Client: Which surface of the target does this nanobody cover?

Consultant: It covers part of a helix, the loop after it and neighboring strands of a ParE-like toxin domain-containing protein from Enterobacterales.

Client: Here is the target sequence: MKPRIPVDIRRRAKMLIRLWRSGAIYAKRTYRRKYLSIPVNRRWRALSKDNGRHWDVMSHATYDNEI

And here is the starting nanobody: QVQLQESGGGLVQAGGSLRLSCAASGRISSIVGMGWYRQAPGKEREFVATIYGGDYTLYADSVKGRFTISRDNAKNTVYLQMNSLKPEDTAVYYCAALERLSVEEIMSRYGRGIYWGQGTQVTVSS

Modelled complex:
């Protein structure tokens, strides 16, 4: 069962992803698997495993396991 | 180079409001966002707010709900409406023009690709 994502975090992530799609910000590449990553805050990250087609918002702990 | 002209700073009592303005000119082709940072005496400059195309905005947690960033594209001008001001908001406020940066760089006070105005003093008395 995935942890529930706070509404404000989902909203902030959606905004950051839109900024990335518009070219206003960079997403970082993860070192090993070259996934796209955008920090939402200290606890939450947005990750795309398919070059930005789909994004998942996840806790920092889950993110560390996925990259 | 990018030129930034801030205005609207001043002295205001706690609970009051101020509106800052910043007009951008010069070589703005690489600029994708504009924003505000602030620096209190003895402290490091900190991120306050940015605005991008499509009116997407980011705020520091300390000002969210009290400050509103907006822009007038026809004038290449950004505004910071500051409401419910507190003595802790006392600082020099710097307009910033931002190239394409990562989120970490936007939050950094030392990011390359950030161009600074001269600053305008905001003083909030108790």
């Amino acid at each position: 069962m995935k942890p529930r994502i706070p509404v404000d975090i989902r909203r902030r992530a959606k905004m950051l992803i839109r900024l990335w799609r518009s070219g206003a910000i960079y997403a970082k590449r993860t070192y090993r698997r070259k996934y796209l990553s955008i920090p939402v805050n200290r606890r939450w990250r947005a990750l795309s495993k398919d070059n930005g087609r789909h994004w998942d918002v996840m806790s920092h702990a889950t993110y560390d396991n996925e990259i | 180079q990018v030129q930034l002209q801030e205005s609207g700073g001043g002295l205001v009592q706690a609970g009051g409001s101020l509106r800052l303005s910043c007009a951008a000119s010069g070589r703005i082709s690489s600029i994708v966002g504009m924003g505000w940072y602030r620096q209190a005496p003895g402290k490091e400059r900190e991120f306050v707010a940015t605005i991008y195309g499509g009116d997407y905005t980011l705020y520091a947690d300390s000002v969210k709900g009290r400050f509103t960033i907006s822009r007038d594209n026809a004038k290449n001008t950004v505004y910071l409406q500051m409401n419910s001001l507190k003595p802790e908001d006392t600082a020099v406020y710097y307009c910033a023009a931002l190239e394409r940066l990562s989120v970490e760089e936007i939050m950094s006070r030392y990011g390359r690709g950030i161009y600074w105005g001269q600053g305008t003093q905001v003083t909030v008395s108790s």

How do they meet?

Consultant: The structures and binding outcomes are all computational estimates, and none has been measured. Numbering runs sequentially along each chain, without an antibody scheme. The binder's CDR1 touches target Ala24, CDR2 lies along the target helix around Leu19, and CDR3 reaches from target Gly23 to Pro39.

Client: What does E104Q in CDR3 do?

Consultant: Predicted affinity is about the same. Binder Glu104 rests against target Pro39, and the similarly sized, neutral glutamine keeps that contact while also touching target Lys28. The replacement is not carried forward.

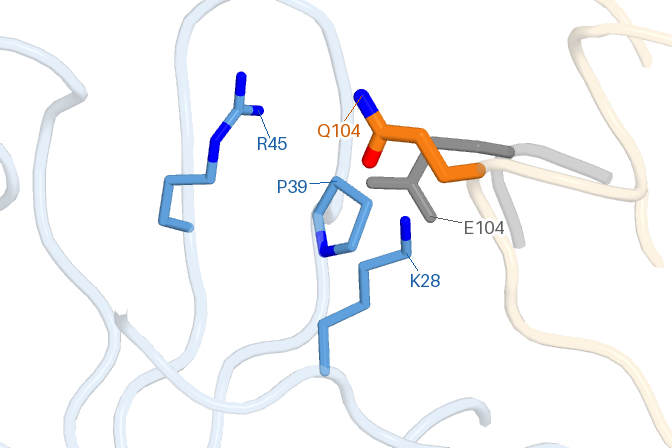
E104Q is shown with the old side chain gray, the new one orange, and target Lys28, Pro39 and Arg45 blue. Dashes in these pictures mark polar contacts in a single prediction; some don't hold up in repeat predictions, and the text doesn't count them.

Client: And R100W/V103K?

Consultant: That is expected to hurt badly. Binder Arg100 hydrogen-bonds to the backbone of target Gly23 and Ile25 and lies against Tyr26, while binder Val103 touches target Pro39. The variant has no reliable placement, so its new contacts are unknown.

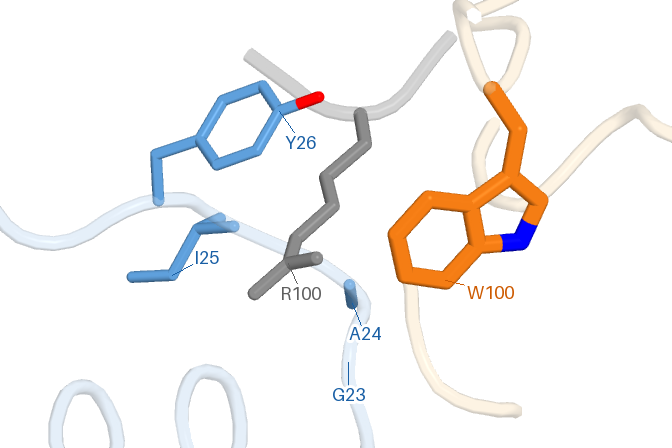
R100W is overlaid on the earlier pose beside target Gly23 through Tyr26.

Client: How about Y52I/L58P in CDR2?

Consultant: Predicted affinity is far lower, with no dependable binding geometry. Binder Tyr52 covers target Leu19 and Ala24, and binder Leu58 meets target Leu16. Losing the ring may uncover that nonpolar patch, or proline may distort the binder's backbone.

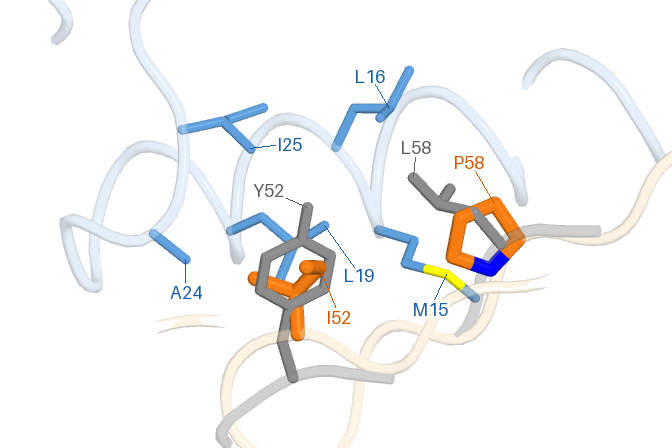
Y52I/L58P is overlaid on the earlier pose near target Leu16, Leu19 and Ala24.

Client: What about Y52Q/E104Y?

Consultant: This pair is expected to hurt greatly, and its placement is uncertain. A polar amide probably suits target Leu19 and Ala24 less than a ring does, but the added bulk near target Pro39 could also be responsible.

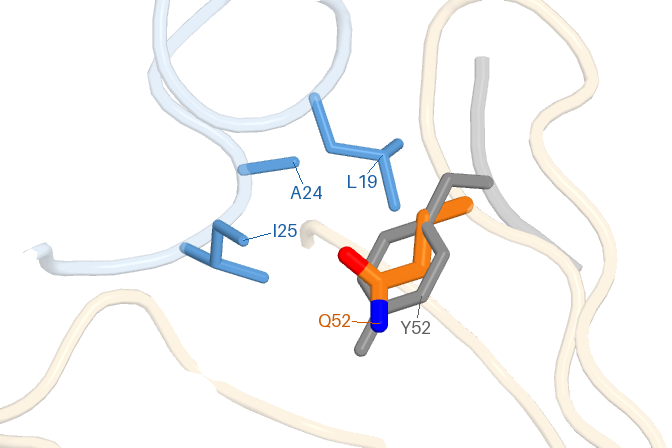
Y52Q is superimposed on the earlier pose with target Leu19, Ala24 and Ile25.

Client: How does V32W/Y56E fare?

Consultant: Its predicted affinity is much lower. Binder Val32 touches target Ala24, and binder Tyr56 lies across target Met15, Arg18 and Leu19. Glutamate could in principle pair with that arginine, while tryptophan may be too large for valine's place, but no trustworthy complex supports either idea.

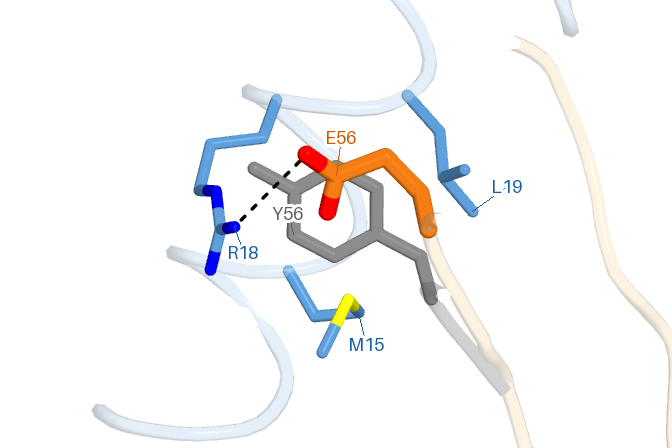
Y56E appears beside target Met15, Arg18 and Leu19.

Client: What happens with R100L/L101T?

Consultant: Predicted affinity is far lower, and the binder finds no convincing position. Leucine cannot make arginine's side-chain hydrogen bonds to the target loop. Binder Leu101 bonds backbone to backbone with target Tyr26, a pairing that threonine might disturb indirectly.

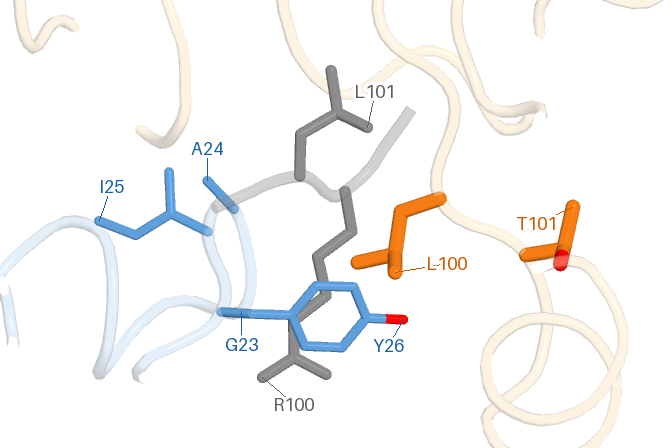
R100L/L101T is laid onto the earlier pose by target Gly23 through Tyr26.

Client: And S102T in CDR3?

Consultant: It is expected to help, and this variant becomes the best design so far. Binder Ser102 only grazes target Tyr26, while threonine brushes both Tyr26 and Lys28. Binder Glu104 also gains contact and a salt bridge with target Lys28. The branched threonine may steady CDR3 in a shape that brings those charges together.

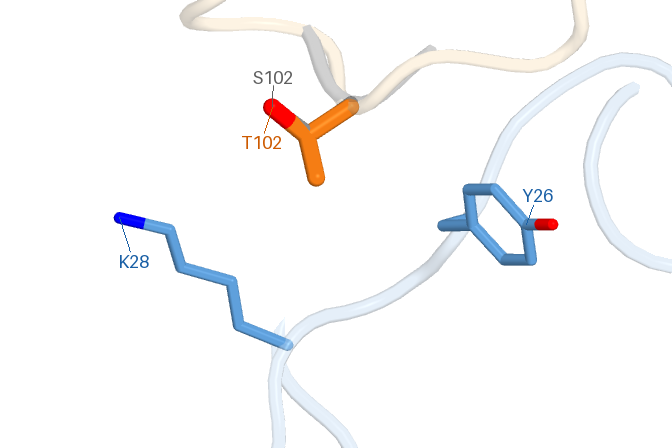
S102T appears with target Tyr26 and Lys28.

Client: With Thr102 kept, what does Y52W/R100N do?

Consultant: It gives much lower predicted affinity and no reliable complex. Tryptophan may crowd target Leu19 and Ala24, and asparagine may be too short to reach the target backbone as arginine does. Their effects cannot be separated.

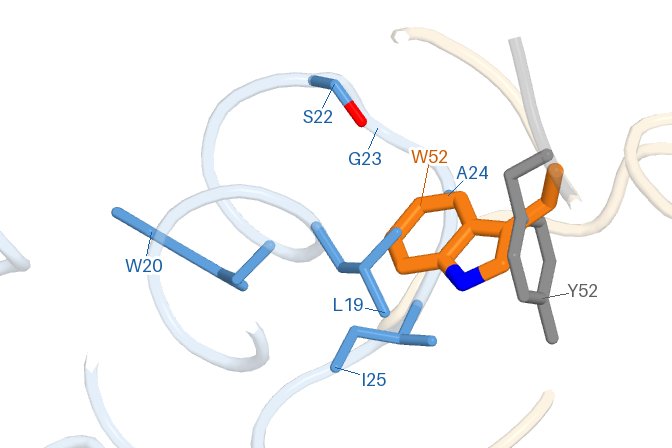
Y52W is overlaid on the earlier pose near target Leu19, Trp20 and Ala24.

Client: What about R100F alone?

Consultant: That single replacement is expected to hurt severely, leaving the placement unresolved. Phenylalanine lacks arginine's charge, flexibility and ability to hydrogen-bond with target Gly23 and Ile25. Nonpolar bulk alone seems insufficient here.

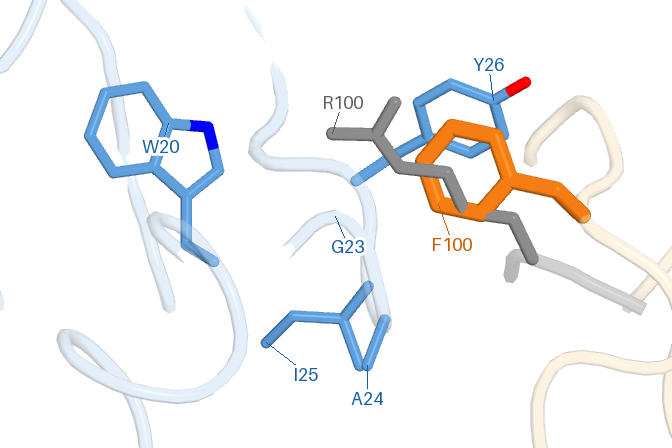
R100F is superimposed on the earlier pose near target Gly23, Ile25 and Tyr26.

Client: And Y56F/L101Y?

Consultant: Predicted affinity is far lower, and the new contacts are uncertain. Binder Tyr56, now against target Arg18 and Leu19, loses only its hydroxyl, while the binder residue paired with target Tyr26 gains a ring. The old contacts do not reveal which matters.

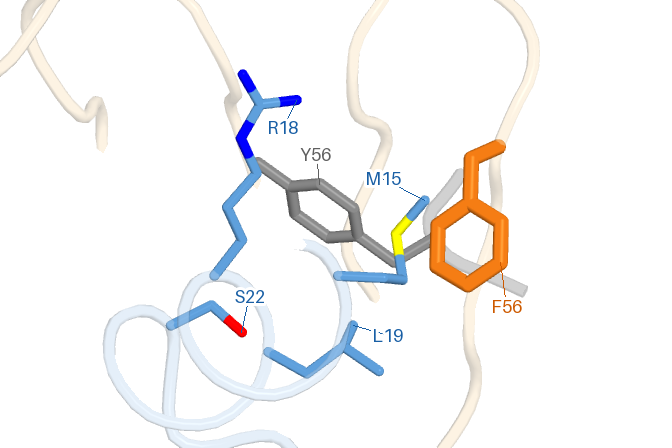
Y56F is drawn with target Met15, Arg18, Leu19 and Ser22.

Client: How does Y56Q/T102M compare?

Consultant: It is expected to hurt a great deal, with no credible arrangement emerging. It removes both the ring against target Arg18 and Leu19 and the threonine near target Lys28, so either side of the interface could suffer.

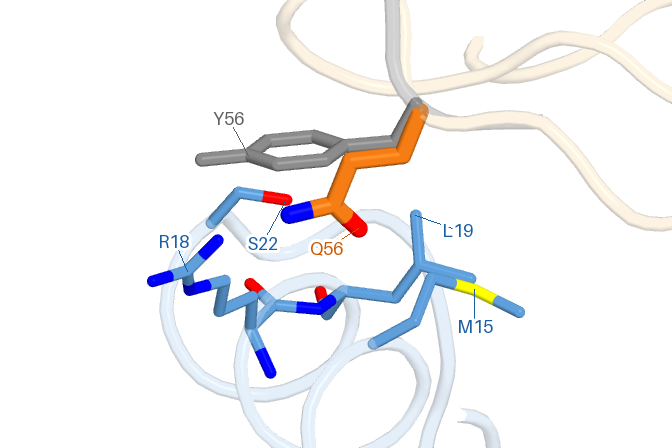
Y56Q is laid onto the earlier pose beside target Met15, Arg18 and Leu19.

Client: What about Y56D/R100K?

Consultant: Predicted affinity is higher, and both replacements join Thr102 in the best design so far. Where tyrosine simply lay against target Arg18, binder Asp56 forms a salt bridge, and it also touches target Met15 and Leu19. Binder Lys100 stays against target Gly23, Ile25 and Tyr26, although arginine's hydrogen bonds are gone. The charge pair is a plausible source of the gain, but neither replacement is isolated. At binder position 100, a long, flexible, positive side chain may matter more than those hydrogen bonds.

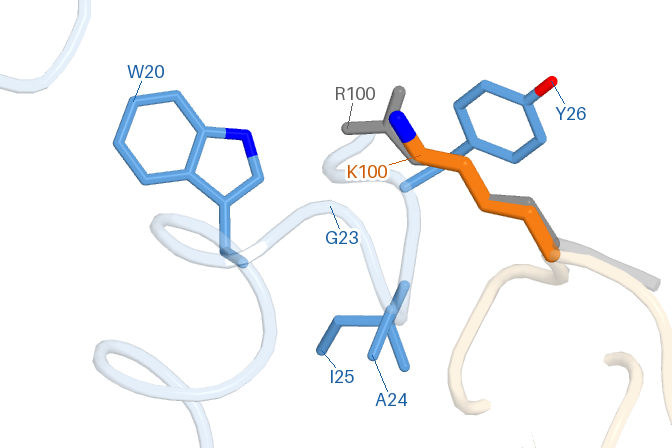
R100K is shown with target Trp20 and Gly23 through Tyr26.

Client: From there, what does L101G/E104L do?

Consultant: The variant has much lower predicted affinity and no settled position. Leucine cannot keep binder Glu104's salt bridge to target Lys28, and glycine may loosen the backbone that pairs with target Tyr26.

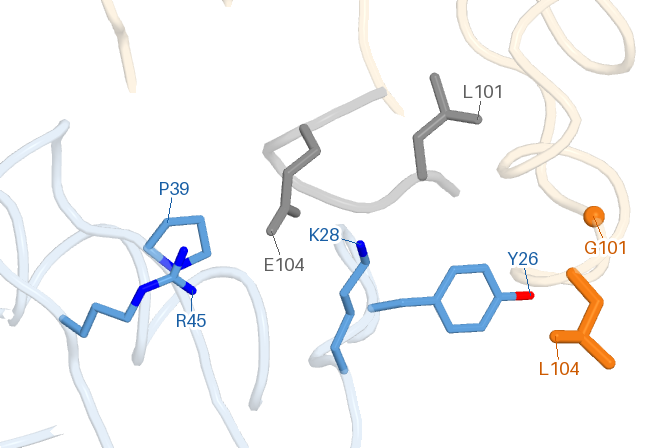
L101G/E104L is overlaid on the earlier pose near target Tyr26, Lys28 and Pro39.

Client: And D56N/T57I?

Consultant: Together they are expected to hurt badly, and the bound geometry is unclear. Asparagine keeps roughly aspartate's shape but removes the charge facing target Arg18. Binder Thr57 only skims target Met15, which makes the lost charge the likelier cause, though isoleucine may contribute.

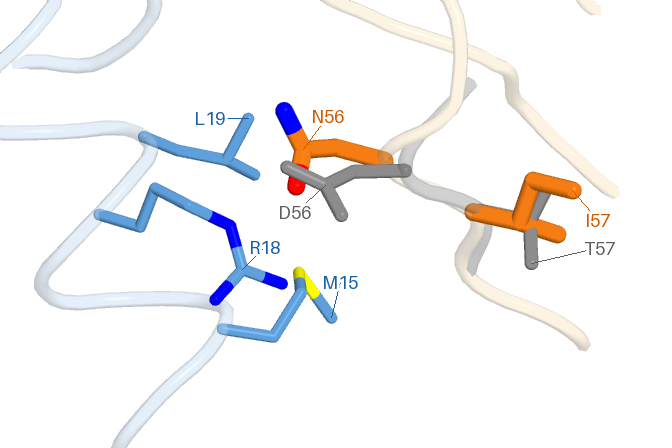
D56N/T57I is superimposed on the earlier pose with target Met15, Arg18 and Leu19.

Client: How does K100F fare?

Consultant: Predicted affinity is far lower, without a dependable placement. Phenylalanine substitutes for neither lysine nor arginine against target Gly23, Ile25 and Tyr26, supporting the inference that this spot prefers a flexible, positive side chain.

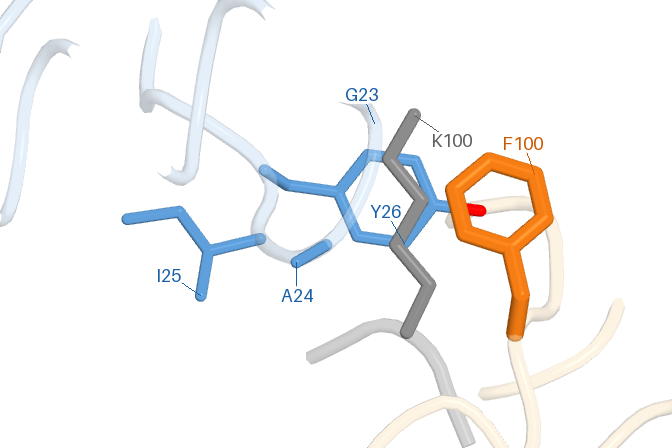
K100F is laid onto the earlier pose beside target Gly23 through Tyr26.

Client: What happens with D56W/E104F?

Consultant: That is expected to hurt greatly, and no reliable complex results. Two aromatic residues displace the acids paired with target Arg18 and Lys28. Lost salt bridges, crowding or both could explain it.

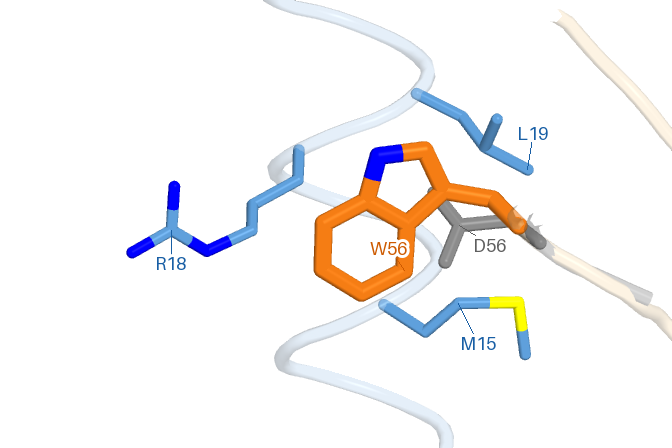
D56W appears with target Met15, Arg18 and Leu19.

Client: And V103Y/E104Y?

Consultant: Its predicted affinity is much lower. Both original residues touch target Pro39, but binder Tyr103 meets target Leu16 instead, and binder Tyr104 holds no lasting contact, giving up the salt bridge to target Lys28. Elsewhere, binder Leu58 trades target Met15 for Leu19, binder Asp56 presses against target Arg18, and binder Asp61 gains a salt bridge to target Arg12. These contacts on the helix apparently cannot make up for the losses on the strands.

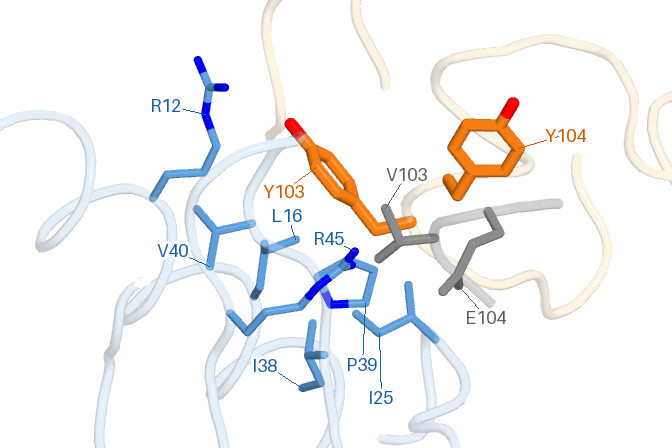
V103Y/E104Y is drawn with target residues including Arg12, Leu16 and Pro39.

Client: What about R109G/R112N, further along CDR3?

Consultant: It is expected to help, and both replacements are kept. Neither position has a lasting target contact before or after, although binder Thr102 now rests more fully against target Lys28. Direct contacts at the replaced positions therefore do not explain the gain. Removing two arginines might ease repulsion from this positively charged target, or alter the loop's shape.

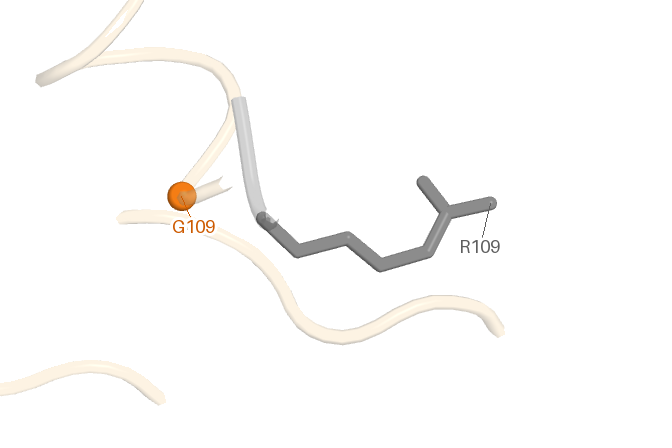
R109G is shown with no target residue close enough to be drawn.

Client: Which design ranks best overall?

Consultant: The one carrying Y56D/R100K/S102T/R109G/R112N, with far higher predicted affinity than the start and a confidently modelled interface. Its sequence is: QVQLQESGGGLVQAGGSLRLSCAASGRISSIVGMGWYRQAPGKEREFVATIYGGDDTLYADSVKGRFTISRDNAKNTVYLQMNSLKPEDTAVYYCAALEKLTVEEIMSGYGNGIYWGQGTQVTVSS

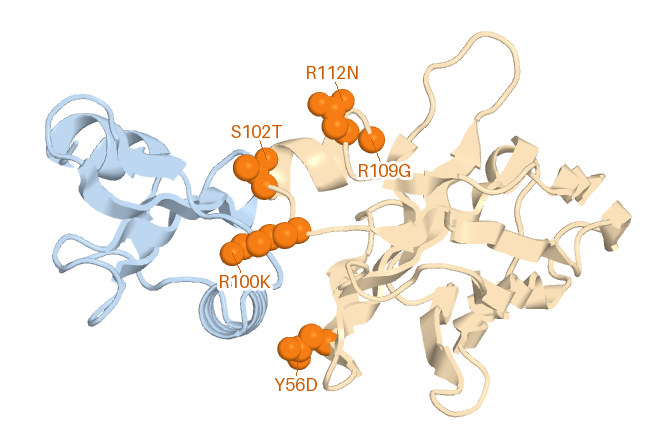
The whole final complex shows the target pale blue, the binder pale orange, and side chains that differ from the start as orange spheres.

Client: So what does this target want from a binder?

Consultant: The predictions favor nonpolar contacts flanked by two acids, with binder Asp56 facing target Arg18 and binder Glu104 facing target Lys28. Binder Val32, Tyr52 and Leu58 cover the patch formed by target Met15, Leu16, Leu19 and Ala24. In CDR3, they favor lysine or arginine at 100 against the target loop, Leu101 paired through its backbone with target Tyr26, threonine at 102, and compact Val103 on target Pro39. Neutral residues at binder positions 109 and 112 are favored as a pair.

The clearest thing to avoid is phenylalanine at binder position 100. On the less direct evidence of paired replacements, the predictions also disfavor other uncharged residues there, removing either salt-bridging acid, replacing Tyr52 or Leu101, and putting large rings at binder positions 32, 103 or 104.